# Fitting a minibinder to bacterial RlpA

This site on RlpA, a probable endolytic peptidoglycan transglycosylase from bacteria, poses a problem of mixed chemistry. Aromatic rings and a methionine lie among lysines, arginines and acidic groups, many on loops. A binder has to cover nonpolar surface without stranding polar groups away from water or a partner.

Target sequence: MSWFPENSSVNHAASTSPDVLMDTKNRFHVAEGKASYYGKEFHGRKTASGEHFNRFNFTAAHRSLAFGTNVKVTNLDNGKNVMVRINDRGPFMKGRIIDVSPAAAREIGLYGTGTANVRIEAYN

Starting minibinder, 64 residues: QPELDLPITRERNAEINRLASRALLRAQRAGNARAQTRAIESAIERYVSGSMSFDELKAWLRAQ

Here is the predicted structure of the unmutated complex.
Amino acid sequence: MSWFPENSSVNHAASTSPDVLMDTKNRFHVAEGKASYYGKEFHGRKTASGEHFNRFNFTAAHRSLAFGTNVKVTNLDNGKNVMVRINDRGPFMKGRIIDVSPAAAREIGLYGTGTANVRIEAYN
Amino acid sequence: QPELDLPITRERNAEINRLASRALLRAQRAGNARAQTRAIESAIERYVSGSMSFDELKAWLRAQ
């Protein structure tokens, strides 16, 4: 199990198996861009969804994804990821694709750097 | 905690997002949300580049 044929022929049927196709079954959006996070001072302020921002919850802002959408955020600099729920709108700066809660930022090592390059994957 | 590589402070980003979200909601009701999103991006870039002050950006967003 510890060896994968990355530099050998890809003649394994698993490369085209239904499992590979089913792994993306509920994923409907993938993007890369910059992420940042909310300041702690926004705790308790009403978000665009009407939900009050809680810095301890795993939530995020996105320009257009429906509120309640689950999104996997992967920090491309360290490979860490976290699942967040969209409950707010923004950011609107070009190249910035998501702002996460401080709790989510800590999970992916974003808290110390301020921003990071991320991959986001939205799921139904 | 340092705010490395932040062209806009978190406080200003939150204010921009609040004003922009209200402007976009109005644009959605008027049927021009895509155009308004591009206009908001452009205005923010003018602020970041120094072509527009923060007060000017806020006034512009409020007027949308």

All structures and outcomes here come from computation, not from experiment. Each trial alters the working design, meaning the best variant so far, and is compared with it.

## The binder's N-terminal loop and helices

Trial 1 changes aspartate 5 to leucine in the binder's N-terminal loop: a worse binder, by prediction. A charge gives way to a hydrophobic group, but neither version has a reliable position on the target, so contacts cannot explain the result. Asp5 stays.

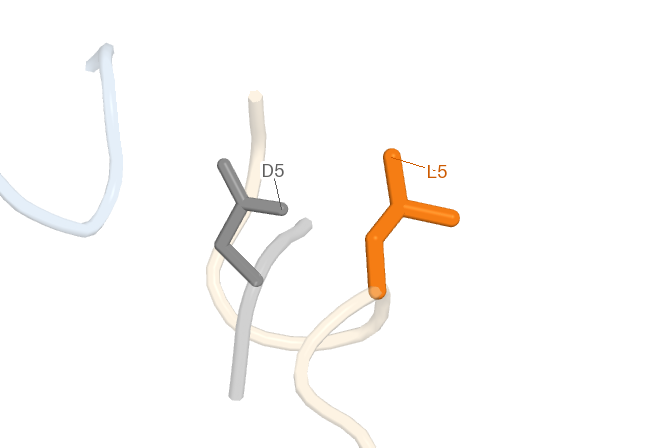
Aspartate 5 to leucine, with the old binder overlaid on the new pose, the old side chain gray and the new orange; target residues, blue in other close-ups, are too distant to draw. The close-ups each come from a single predicted structure, whose polar contacts are dashed; a bond that most other predictions lack is treated as absent in the text.

In trial 2, the serine 21 to alanine variant, altered in helix 1, is predicted to engage the target about as strongly as the working design. Its placement is uncertain with or without the hydroxyl, and the substitution is not kept.

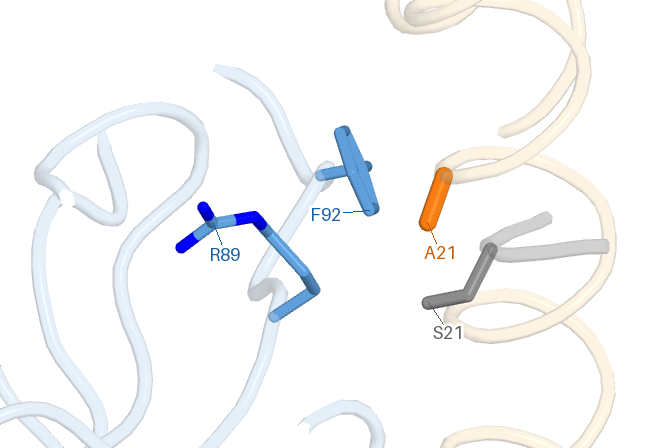
Serine 21 to alanine, with target Arg89 and Phe92.

Trial 3 combines leucine 24 to tyrosine in helix 1 with glutamate 41 to asparagine in helix 2. Once both are in the sequence, affinity is expected to be lower. There is still no dependable pose to interpret, and neither substitution can be blamed alone. Both are dropped.

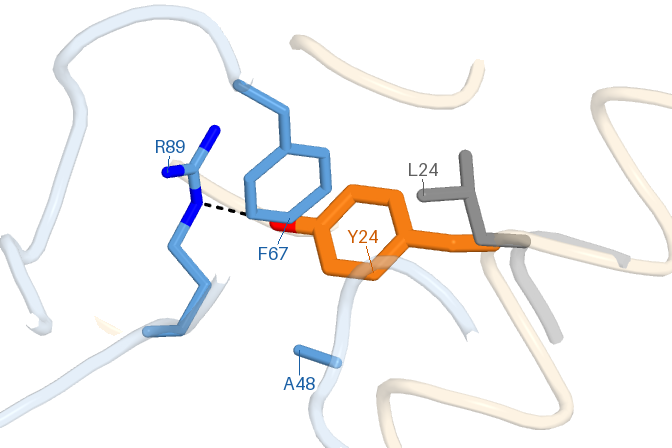
Leucine 24 to tyrosine, with the old binder overlaid on the new pose near target Ala48, Phe67 and Arg89.

In trial 4, the computed verdict on asparagine 13 to tyrosine plus leucine 24 to valine, both in helix 1, is greatly improved binding. The binder now takes a well-defined position. Its Tyr13 lies against target Met93 and Asp99 and hydrogen bonds to that aspartate, while its Val24 meets target Phe92. Tyrosine plausibly suits this mixed patch by offering a ring to the methionine and a hydroxyl to the carboxylate. The credit cannot be divided, and both substitutions enter the working design.

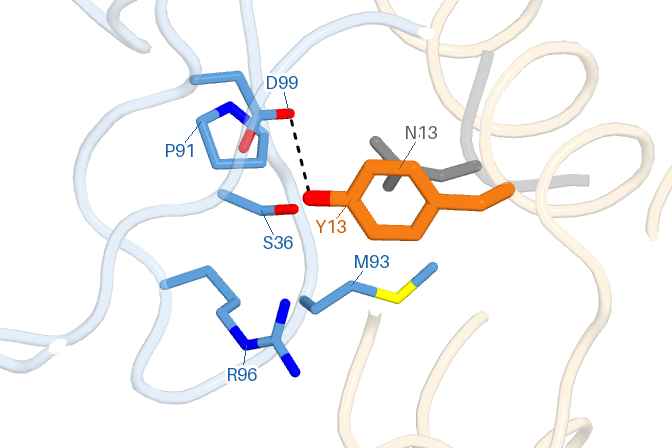
Asparagine 13 to tyrosine, with target Ser36, Pro91, Met93, Arg96 and Asp99.

## The target's basic side chains and Phe92

Trial 5 changes aspartate 5 to glutamine: a poorer binder in the model. Binder Asp5 forms a salt bridge with target Lys34, whereas neutral glutamine hydrogen bonds to the backbone of target Thr113. Binder Arg10 also loses its contacts with target Tyr37, and binder Tyr13 its packing against target Asp99. Losing the charge pair is a likely cost, and Asp5 stays.

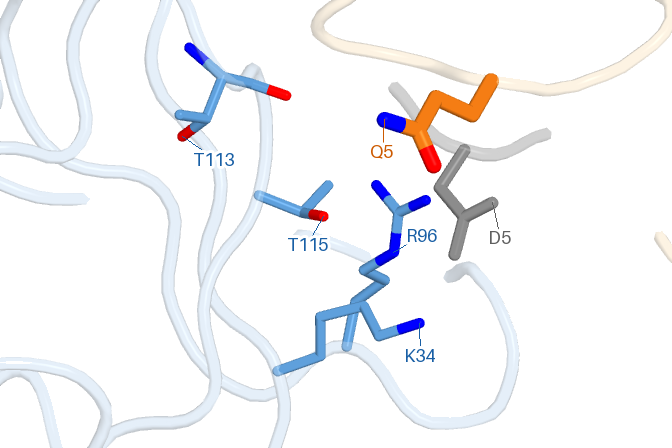
Aspartate 5 to glutamine, with target Lys34, Arg96, Thr113 and Thr115.

In trial 6, the glutamate 41 to tryptophan variant is predicted to engage the target less strongly than the working design. Both side chains rest against target Lys94, but tryptophan cannot reproduce the salt bridge to target Arg63. Binder Thr37 and Ile40 also leave target Phe92, and binder Ser21 loses its hydrogen bond to the target's Arg89 backbone. A new contact between binder Pro2 and target Gly114 apparently cannot compensate, so Glu41 remains.

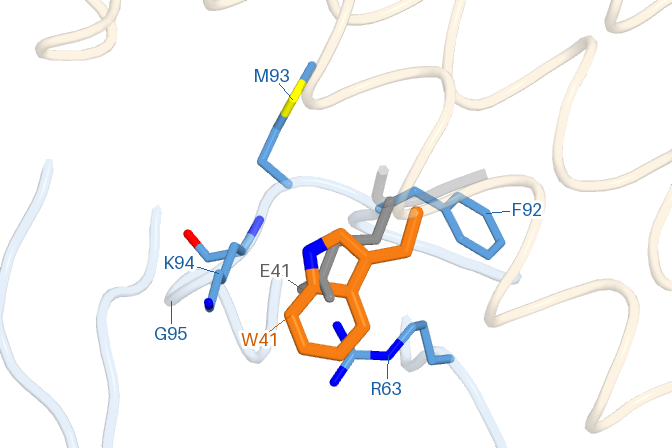
Glutamate 41 to tryptophan, with target Arg63, Phe92, Met93 and Lys94.

Trial 7 takes aspartate 5 to glutamate, and with that in the sequence, expected affinity is lower. The charge is conserved, yet the bridge to target Lys34 gives way to a backbone hydrogen bond with target Arg96. Binder Leu4 loses its own bond to that arginine, while binder Pro7 gains contact with target Met93. This suggests that position 5 needs aspartate's short reach as well as its charge, and the working design stands.

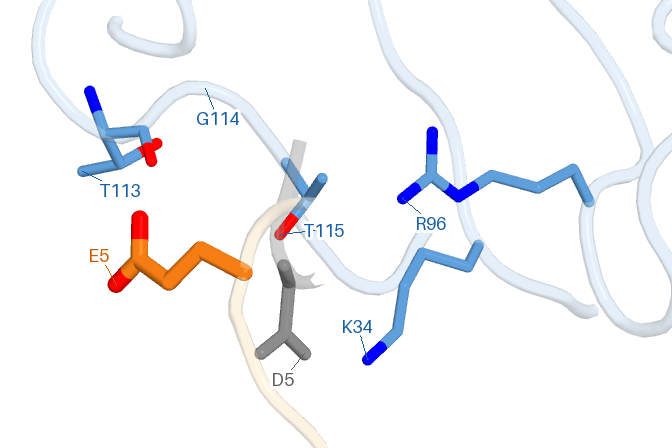
Aspartate 5 to glutamate, with target Lys34, Arg96, Thr113, Gly114 and Thr115.

In trial 8, the modelled verdict on alanine 20 to isoleucine in helix 1 is reduced binding. Alanine sits against target Phe92. Isoleucine reaches target Arg89 as well, but the binder adopts a different pose. The branched side chain may be too bulky for the original fit, and it is not kept.

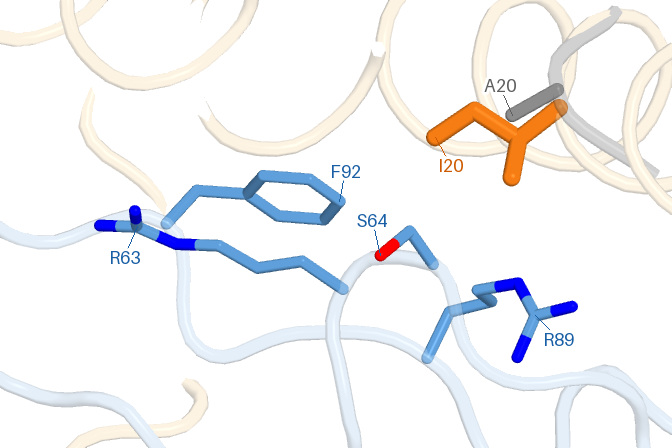
Alanine 20 to isoleucine, with the old binder overlaid on the new pose near target Arg63, Ser64, Arg89 and Phe92.

Trial 9 changes leucine 4 to valine in the loop: a weaker binder, as computed. The backbone hydrogen bond to target Arg96 disappears, and valine finds no lasting partner. Binder Pro7 does gain contact with target Met93, and binder Glu45 a salt bridge with target Lys94. Branching next to the main chain may disfavor the loop shape that the backbone bond requires. Leu4 stays.

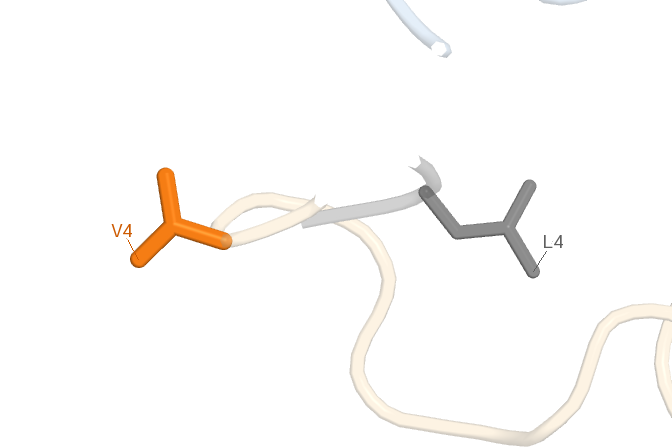
Leucine 4 to valine, with the old binder overlaid on the new pose and no target residue near enough to draw.

In trial 10, the glutamine 28 to glutamate variant is predicted to engage the target more strongly than the working design. From helix 1, glutamine only grazes target Arg89, whereas the similarly sized glutamate forms a salt bridge, the likely source of the gain. Binder Arg10 and Tyr13 lose the same contacts as in trial 5, so those losses need not be decisive. Glu28 is carried forward.

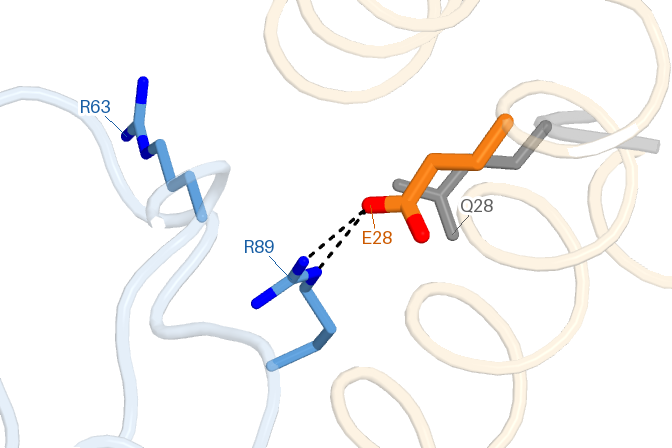
Glutamine 28 to glutamate, with target Arg63 and Arg89.

Trial 11 pairs leucine 6 to aspartate in the loop with threonine 37 to methionine in helix 2. With both present, predicted affinity is lower. Position 6 trades packing against target Met93 and Arg96 for a salt bridge with that arginine. Position 37 keeps its contact with target Arg63 and adds target Phe92. Meanwhile, binder Leu4 loses its backbone bond and binder Ile44 leaves target Met93. Uncovering that methionine may outweigh the gains, though neither substitution is isolated. Both are dropped.

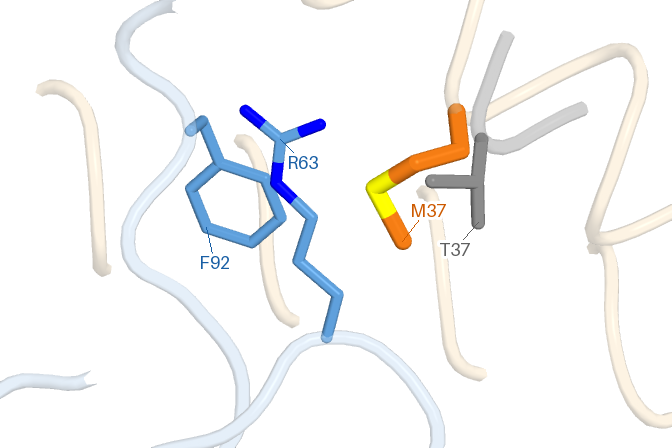
Threonine 37 to methionine, with target Arg63 and Phe92.

In trial 12, the computed verdict on alanine 20 to glycine is improved binding. Alanine's methyl group presses against target Phe92, while glycine hardly reaches it, and no new contact explains the gain. Taken with the isoleucine result, this suggests that the ring needs room, enough to offset glycine's usual cost in a helix. Gly20 joins the working design.

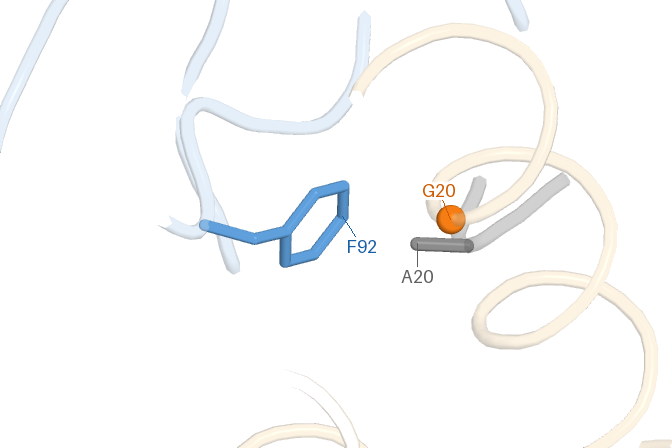
Alanine 20 to glycine, with target Phe92.

## Around the target's Ala48, Met93 and beyond

Trial 13 changes serine 21 to tryptophan in helix 1 and glutamate 45 to aspartate in helix 2: a far worse binder, by prediction. Tryptophan replaces serine's hydrogen bond to the target's Arg89 backbone with packing against target Thr47, Ala48 and Arg89. The shorter aspartate loses glutamate's salt bridge and most of its contact with target Lys94.

Elsewhere, binder Leu6 and Ile8 leave target Met93 and binder Pro2 leaves target Gly114, although binder Pro7 and Thr37 pick up target Met93 and Phe92, respectively. Excess bulk, insufficient reach or both could be responsible. Neither substitution is kept.

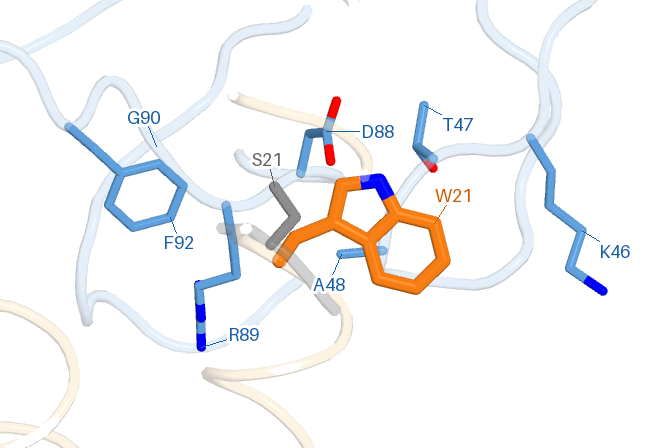
Serine 21 to tryptophan, with target residues including Thr47, Ala48, Arg89 and Phe92.

In trial 14, the variant with leucine 6 to phenylalanine in the loop and isoleucine 16 to glutamate in helix 1 is predicted to engage the target far less strongly than the working design. Beforehand, binder Leu6 lies against target Met93 and Arg96, and binder Ile16 brushes target Phe92. Afterward, the binder cannot be placed reliably. A poorly fitting ring or a charge near nonpolar surface could be the cause, but no contacts settle it. Both are dropped.

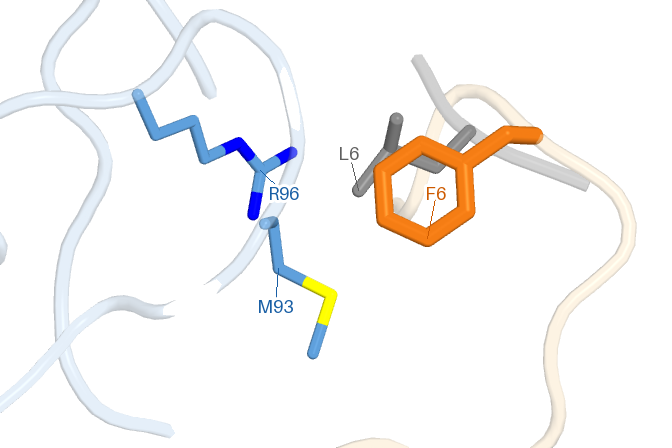
Leucine 6 to phenylalanine, with target Met93 and Arg96.

Trial 15 combines serine 21 to alanine with leucine 25 to arginine, both in helix 1. Once they are in the sequence, affinity is expected to be higher. Alanine packs against target Arg89, where serine bonded to the backbone. Arginine preserves leucine's packing against target Ala48 and Phe67 and adds a hydrogen bond to the Ala48 backbone, a plausible use of its nonpolar stem and polar tip.

Binder Glu41 also shifts its packing from target Lys94 to target Arg63, and binder Ala14 loses contact with the target's own Glu41. Alanine alone makes little difference in trial 2, but that design has no settled pose, so the credit here remains shared. Both are carried forward.

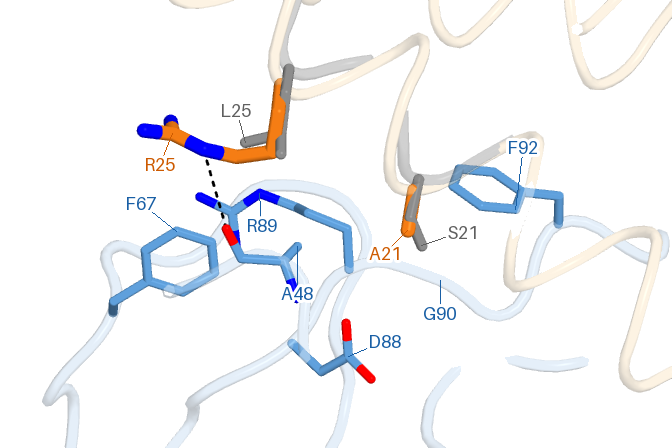
Serine 21 to alanine and leucine 25 to arginine, with target residues including Ala48, Phe67, Arg89 and Phe92.

In trial 16, the modelled verdict on serine 49 to asparagine in helix 2 is essentially unchanged binding. Neither side chain maintains contact with the target, which probably explains the indifference. Ser49 stays.

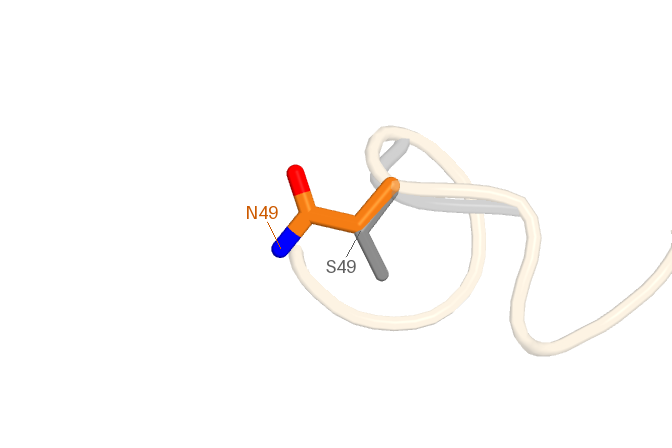
Serine 49 to asparagine, with no target residue near enough to draw.

## The whole interface

The best design overall comes from trial 15 and carries Tyr13, Gly20, Ala21, Val24, Arg25 and Glu28. It has a confidently modelled interface and is predicted to bind far better than the starting design.

Its sequence: QPELDLPITRERYAEINRLGARAVRRAERAGNARAQTRAIESAIERYVSGSMSFDELKAWLRAQ

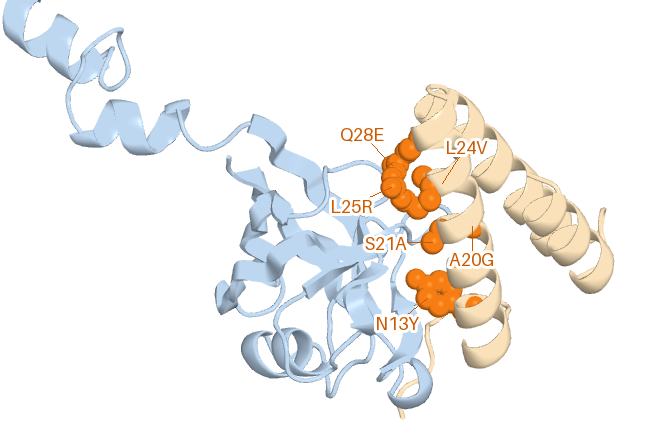
The final complex, with the target pale blue, the binder pale orange and side chains that differ from the start as orange spheres.

The predictions favor nonpolar cover for target Phe92 and Met93. Binder Val24, Ile40 and Ile44 meet the ring, while binder Leu6, Ile8, Tyr13 and Ile44 cover the methionine. Nearby, small residues are favored at binder positions 20 and 21.

Around that center, they favor polar groups with suitable reach. Binder Asp5, Glu28 and Glu41 pair with target Lys34, Arg89 and Arg63, respectively. Binder Tyr13 hydrogen bonds to target Ser36 and Asp99, the binder's Leu4 backbone bonds to target Arg96, and binder Arg10, Asn17 and Arg25 bond to the target's backbone.

On the binder, the predictions argue against bulk at position 20, valine at 4, and replacing the acids at 5 and 41, even with another acid in the case of Asp5. Tryptophan at 21, charge at 16, a shorter acid at 45 and replacements for Leu6 also look unfavorable, though each appears only alongside another substitution.